Student: The target is a PIN domain nuclease from Gammaproteobacteria.

Target sequence: MKLFLIDTHILLWWLCESPRLRPEIKNLIANPYNEIYVSSVSLWEASIKRALGRLEFDQEEILIAIEYGRFRELPITVQHGLVAGNLPRHHDDPFDRMLIAQAQVEGLSIIT

Starting binder: MTILEFLKQLLERLESKATAEEIVEFFKKNYSPDDPIYDDLMYMLEKALKYRNDPELREIRIRRIRLEITMLEDELQ

Backbone model:
Amino acid sequence: MKLFLIDTHILLWWLCESPRLRPEIKNLIANPYNEIYVSSVSLWEASIKRALGRLEFDQEEILIAIEYGRFRELPITVQHGLVAGNLPRHHDDPFDRMLIAQAQVEGLSIIT
Amino acid sequence: MTILEFLKQLLERLESKATAEEIVEFFKKNYSPDDPIYDDLMYMLEKALKYRNDPELREIRIRRIRLEITMLEDELQ
Repeated sequence: MKLFLIDTHILLWWLCESPRLRPEIKNLIANPYNEIYVSSVSLWEASIKRALGRLEFDQEEILIAIEYGRFRELPITVQHGLVAGNLPRHHDDPFDRMLIAQAQVEGLSIIT
Repeated sequence: MTILEFLKQLLERLESKATAEEIVEFFKKNYSPDDPIYDDLMYMLEKALKYRNDPELREIRIRRIRLEITMLEDELQ
């Protein structure tokens, strides 16, 4: 059993069935013995871009895909917040910092 | 032709309800099996053809193509 955390781009490439999603990553997500997590921070990042007109997607379609699909929701906790704040500064993107923190606290391997 | 350019051309044809023959002829005119992105383009073409005859599935495919286009455009910025 392996535990994975996917980033925002992987989630969206998966949703649109893009060839940009590499076959080995598709296989990891499809394997029923892996647990695949999606962070609420990824939905927040995507929703910001949608509101700015930089991405076009149906929000209900994403929610259905997460609920019905192979994904487990990963909420942000206080511990995640504290760990993210203490990360070295070579990660300037707050969304990336949060995913890294969650992966460290929860013992997940990031797919990116 | 880039994947972005291909997706925009494919989207236009799906929105105008092009026939399967018209879509295949567009692909054949612009690409050959020796093109390094040929398999990616074939994958996208097959998806479009599979769903084009069901109005609901075609609209879902169109929305997903639009998402993919915006993701590629966002990467350029």

All structures and outcomes here are model predictions, untested by experiment.

Which direction does binding move with I3L/K47V? The binder's I3 has no lasting target contact, while its K47 forms a salt bridge with target E17.

Tutor: Upward, in the prediction, so this variant becomes the parent sequence. L3 rests against target R20. V47 gives up the bridge, but binder R61 now pairs with E17, which may compensate. Neither mutation can take the credit alone.

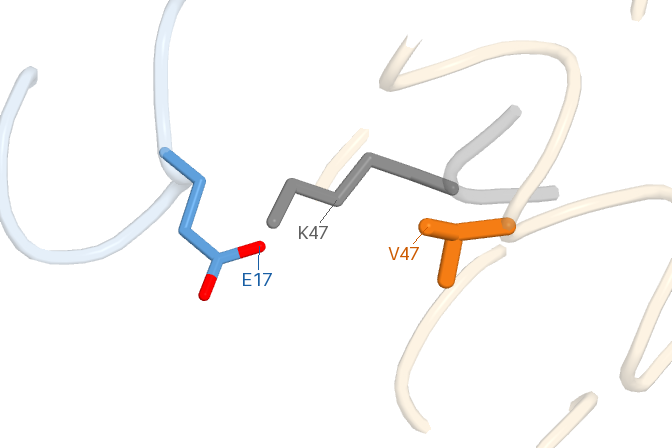
K47V beside target E17, with the old side chain gray, the new one orange and target residues blue. In every panel, a dashed line is a polar contact in that particular model; a bond that most other predictions lack is treated as absent in the text.

Student: Binder L72 leans on target R20. Is L72I an improvement or a regression?

Tutor: Neither; it is predicted to perform on par, and the parent stays. Isoleucine also meets R20, so this contact seems to tolerate either hydrophobic shape.

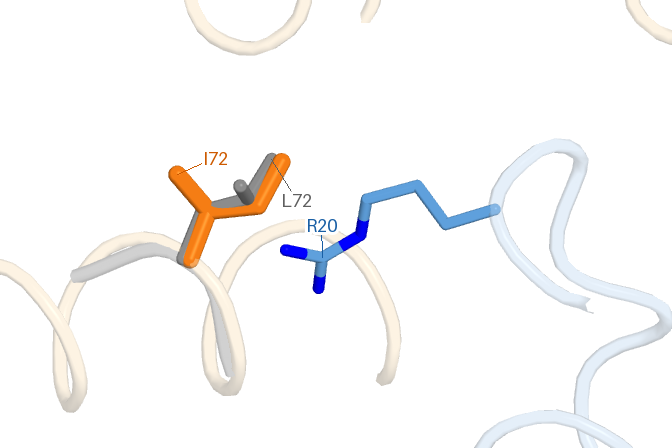
L72I with target R20.

Student: Binder L41 touches target P19, and binder R63 pairs with target D58. If the parent acquires L41F/R63Q, where would binding go?

Tutor: Downward, most likely, so both are dropped. F41 loses contact, and neutral Q63 only grazes the target's acidic E56, D58 and E61. Either the lost packing or the lost charge could be responsible.

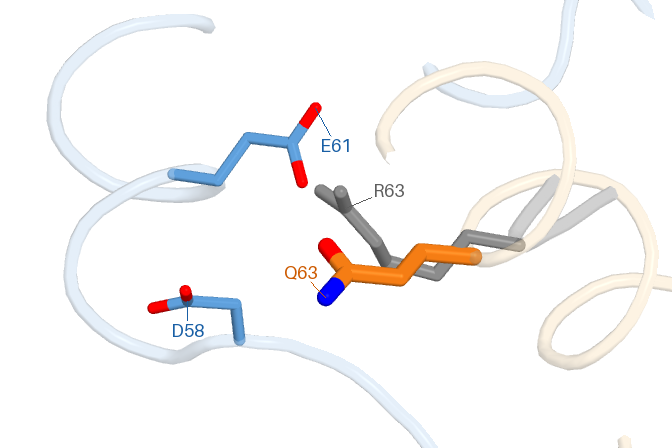
R63Q with target D58 and E61.

Student: How does E68T affect recognition? Binder E68 touches target C16, hydrogen-bonds to S18 and forms a salt bridge with R20.

Tutor: Predicted recognition suffers badly, and E68 stays. Threonine contacts only target W13. It is short and uncharged, so it probably cannot replace a carboxylate that serves two polar partners.

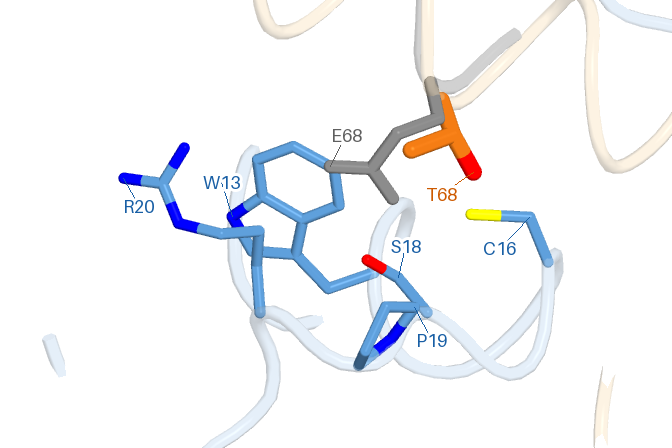
E68T with target W13, C16, S18, P19 and R20.

Student: R52 sits in a binder loop, with no regular target contact. Which way does binding move with R52V?

Tutor: Upward, by prediction, and V52 joins the parent. Valine makes no contact either. Binder Y43 gains a hydrogen bond to the backbone of target E17, while binder R63 loses its bridge to target D58. The effect may be indirect; the contacts don't settle it.

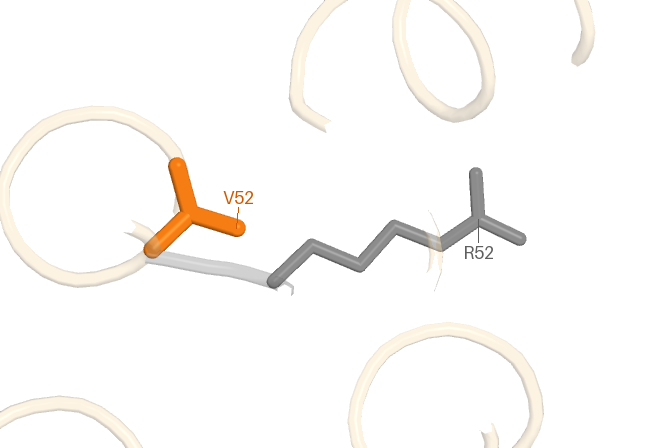
R52V, with no target residue close enough to draw.

Student: Is Y43E/M71I an improvement or a regression? Binder Y43 touches target P19 and hydrogen-bonds to K26 and the E17 backbone. Binder M71 nestles among target H9, L12, W13 and L55.

Tutor: A large predicted regression, so the parent is unchanged. E43 loses all the tyrosine's contacts, and I71 no longer reaches H9. Methionine's long, flexible chain may suit that largely hydrophobic patch better, but the two losses are entangled.

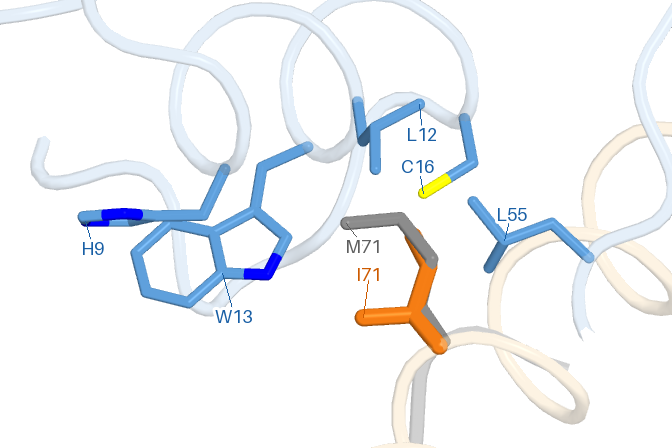
M71I with target H9, L12, W13, C16 and L55.

Student: K28, on the binder's second helix, makes no sustained target contact. Where would binding go with K28E?

Tutor: Probably nowhere; it stays flat, and we keep K28. Glutamate is also out of contact, which may be why reversing the charge matters so little.

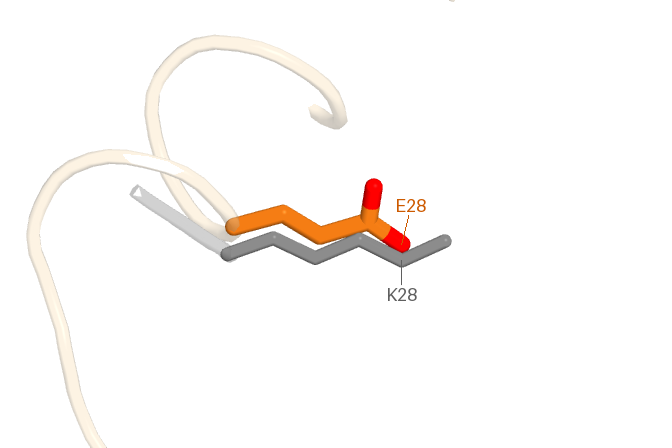
K28E, with no target residue near enough to show.

Student: What does R64K/T70S do to recognition? Binder R64 lies against target L15, while binder T70 touches target L55 and hydrogen-bonds to the E56 backbone.

Tutor: Predicted recognition looks essentially the same, so neither is adopted. K64 touches target C16 and pairs with E17, and S70 keeps the backbone bond. Preserving a positive charge and a hydroxyl plausibly makes these mild substitutions.

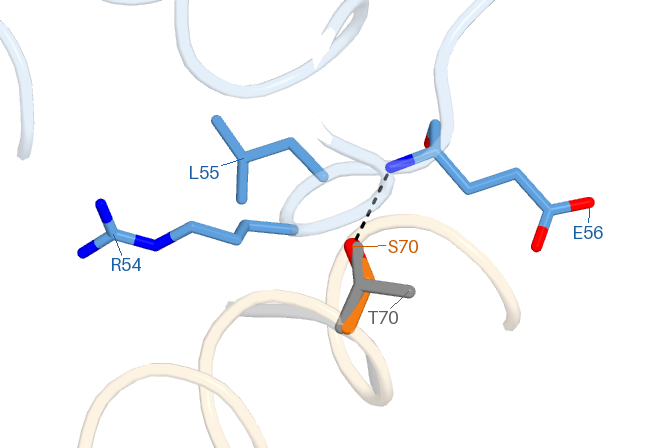
T70S with target R54, L55 and E56.

Student: Binder L67 sits against target C16, L55, E56 and F57. Which direction does binding move with L67V?

Tutor: Sharply downward in the model, so leucine stays. Valine keeps three of those neighbours but loses L55. Being a carbon shorter and branched near the backbone, it probably underfills this hydrophobic spot.

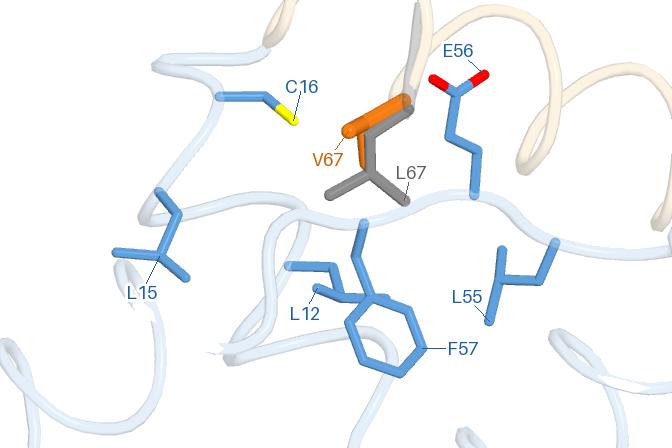
L67V with target L12, L15, C16, L55, E56 and F57.

Student: With that same leucine, and binder Y43 still engaging target E17, P19 and K26, is Y43F/L67F an improvement or a regression?

Tutor: A large regression is predicted, and both are discarded. F43, lacking the hydroxyl for hydrogen bonding, loses its hold on the target. F67 reaches target L12 but loses L55. The ring may fit poorly there, though the change at 43 could also explain the fall.

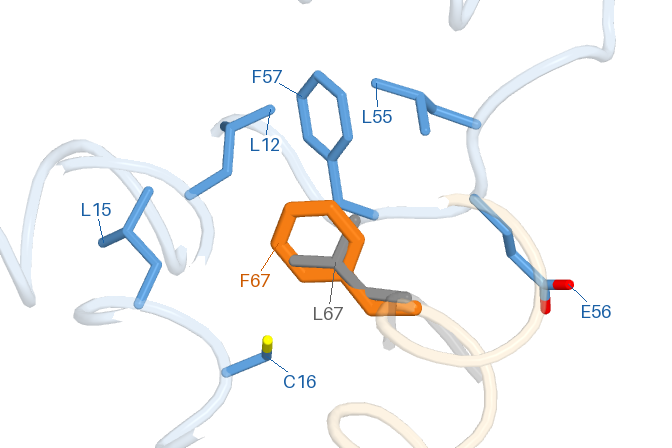
L67F with target L12, L15, C16, L55, E56 and F57.

Student: Binder E68 now touches target W13 and C16 and hydrogen-bonds to S18. If the parent acquires E68D, where would binding go?

Tutor: Far downward, most likely, so glutamate remains. Aspartate keeps the S18 bond and even pairs with target R20, but loses W13. Charge alone seems insufficient. Since threonine is also short, glutamate's reach may be what lets the helix sit well.

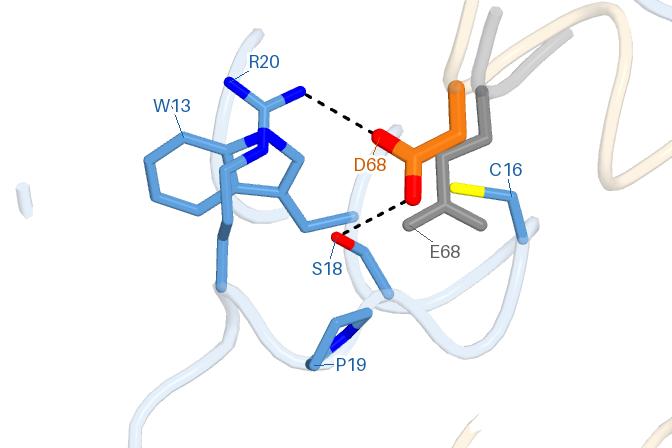
E68D with target W13, C16, S18, P19 and R20.

Student: How does Y51L/R63I affect recognition? Binder Y51 hydrogen-bonds to target E17, and binder R63 now pairs with target E61.

Tutor: Recognition is predicted to suffer greatly, so the parent stands. L51 loses contact and I63 merely brushes target D58. Each mutation removes a polar partner from an acidic residue, a plausible cost, though I can't divide it between them.

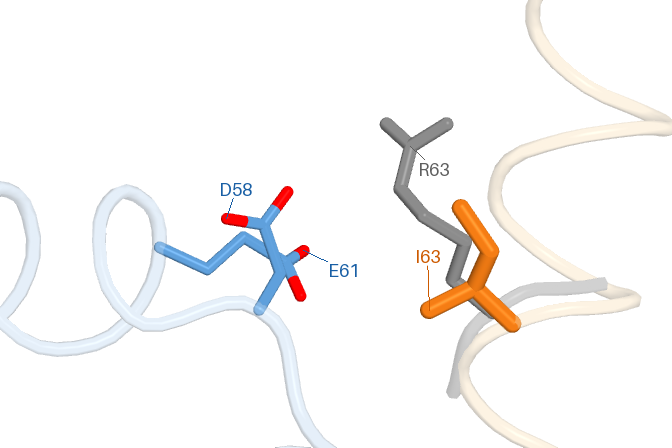
R63I with target D58 and E61.

Student: Binder R61 hydrogen-bonds to the backbone of target C16, and binder R64 rests on target L15. Which way does binding move with R61Y/R64K?

Tutor: Upward in the prediction, making this the new parent. Y61 has no stable target contact. K64 hydrogen-bonds to the target's L15 backbone, touches C16 and pairs with E17, while binder E68 regains its bridge to target R20. R64K brought no gain alongside T70S, so Y61 or the combination may matter, but neither mutation is tested alone.

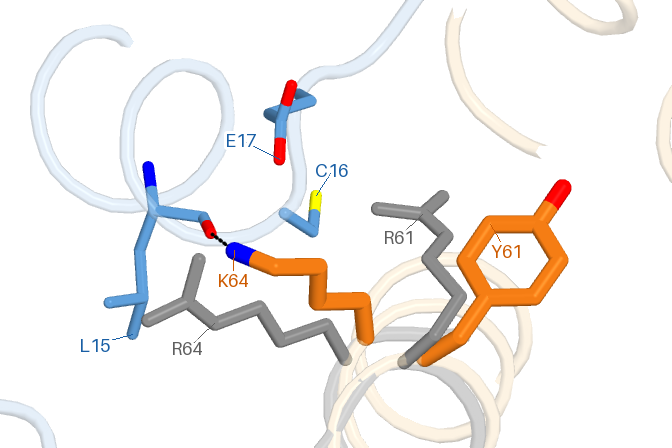
R61Y/R64K with target L15, C16 and E17.

Student: Is Y43E by itself an improvement or a regression? The binder's tyrosine touches target P19 and hydrogen-bonds to K26 and the E17 backbone.

Tutor: A predicted regression, so Y43 stays. Glutamate only skims target P23 and forms no bridge with K26. This isolates position 43: the ring and its hydroxyl seem to provide packing and hydrogen bonds that an acid cannot.

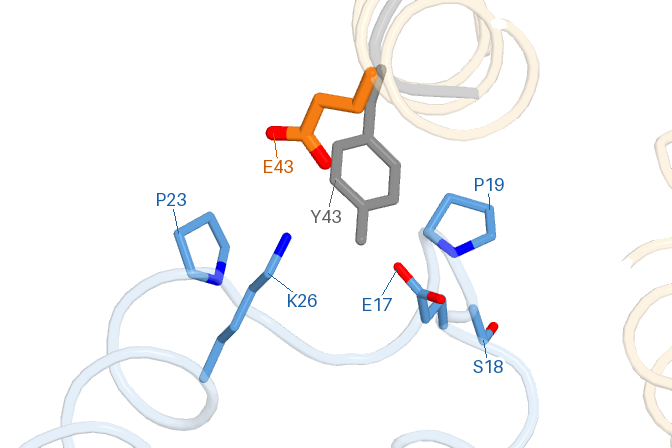
Y43E with target E17, S18, P19, P23 and K26.

Student: Binder Y43 has those same partners, and binder V47 now touches target E17. Where would binding go with Y43H/V47F?

Tutor: Steeply downward, most likely, and neither is kept. H43 loses contact. F47 still touches target E17, but binder K50 and Y51 lose their polar bonds to it. Histidine may be too short, phenylalanine may crowd its neighbours, or both.

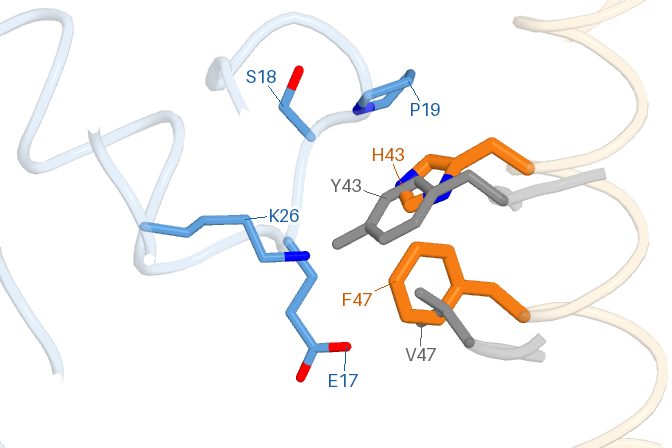
Y43H/V47F with target E17, S18, P19 and K26.

Student: What does T70S alone do to recognition? Binder T70 still touches target L55 and bonds to the E56 backbone.

Tutor: It looks essentially the same in the prediction, so T70 remains. Serine preserves both interactions and adds some packing against E56, suggesting that threonine's methyl group is dispensable.

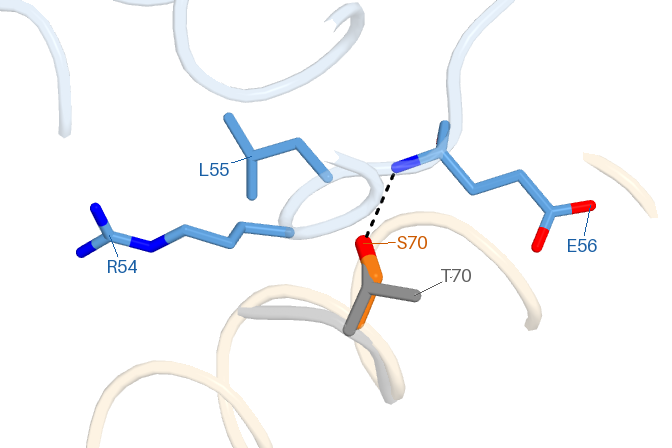
T70S with target R54, L55 and E56.

Student: Which direction does binding move with L57G/T70S? Binder L57 has no persistent target contact, and T70 meets target L55 and E56 as before.

Tutor: Nowhere; predicted binding stays flat, and the parent is retained. G57 makes no contact and S70 behaves as it does alone. Glycine can loosen a helix, but no cost shows here.

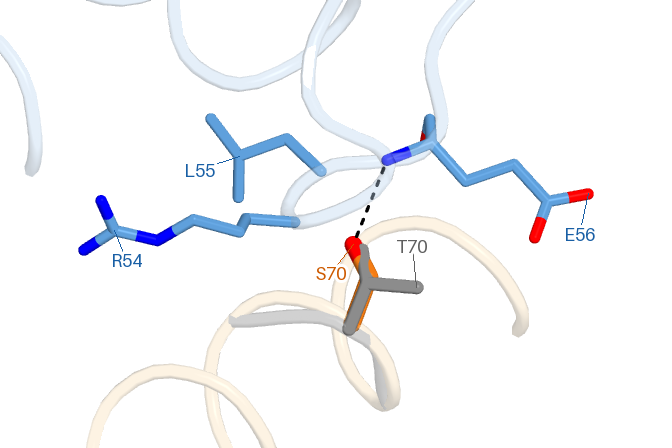
T70S, from the L57G/T70S variant, with target R54, L55 and E56.

Student: Which design comes out best overall?

Tutor: The one carrying I3L/K47V/R52V/R61Y/R64K. It is predicted to bind far better than the start, with a confidently modelled interface.

Final binder: MTLLEFLKQLLERLESKATAEEIVEFFKKNYSPDDPIYDDLMYMLEVALKYVNDPELREIYIRKIRLEITMLEDELQ

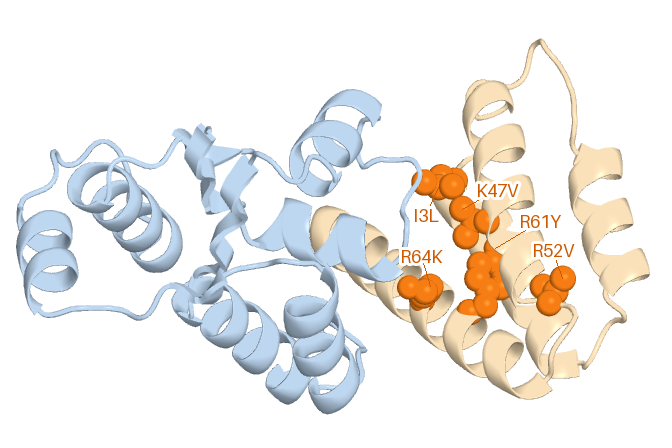
The final complex, with the target pale blue, the binder pale orange and side chains that differ from the start as orange spheres.

Student: So what does this target want from a binder?

Tutor: The predictions favor a hydrophobic center on the binder's fourth helix, with L67 against target L15, C16 and F57, and M71 against target H9, L12, W13 and L55. Beside it they favor a full-length glutamate at 68, reaching target S18 and R20. A small hydroxyl-bearing residue suffices at 70, and leucine or isoleucine at 72.

Around that center, the favored design matches charges: binder R63 meets target E61, binder D74 meets target K49 and R54, and binder E75 meets target R20. Target E17 is surrounded by binder K50, Y51 and K64, while tyrosine at binder position 43 covers target P19 and supplies hydrogen bonds.

The clearest things to avoid are shortening binder L67 or E68 and putting an acid at 43. Other replacements of Y43, removing the charge at 63, losing Y51 or M71, and aromatic rings at 41, 47 or 67 also look unfavorable, though that evidence comes only from paired mutations.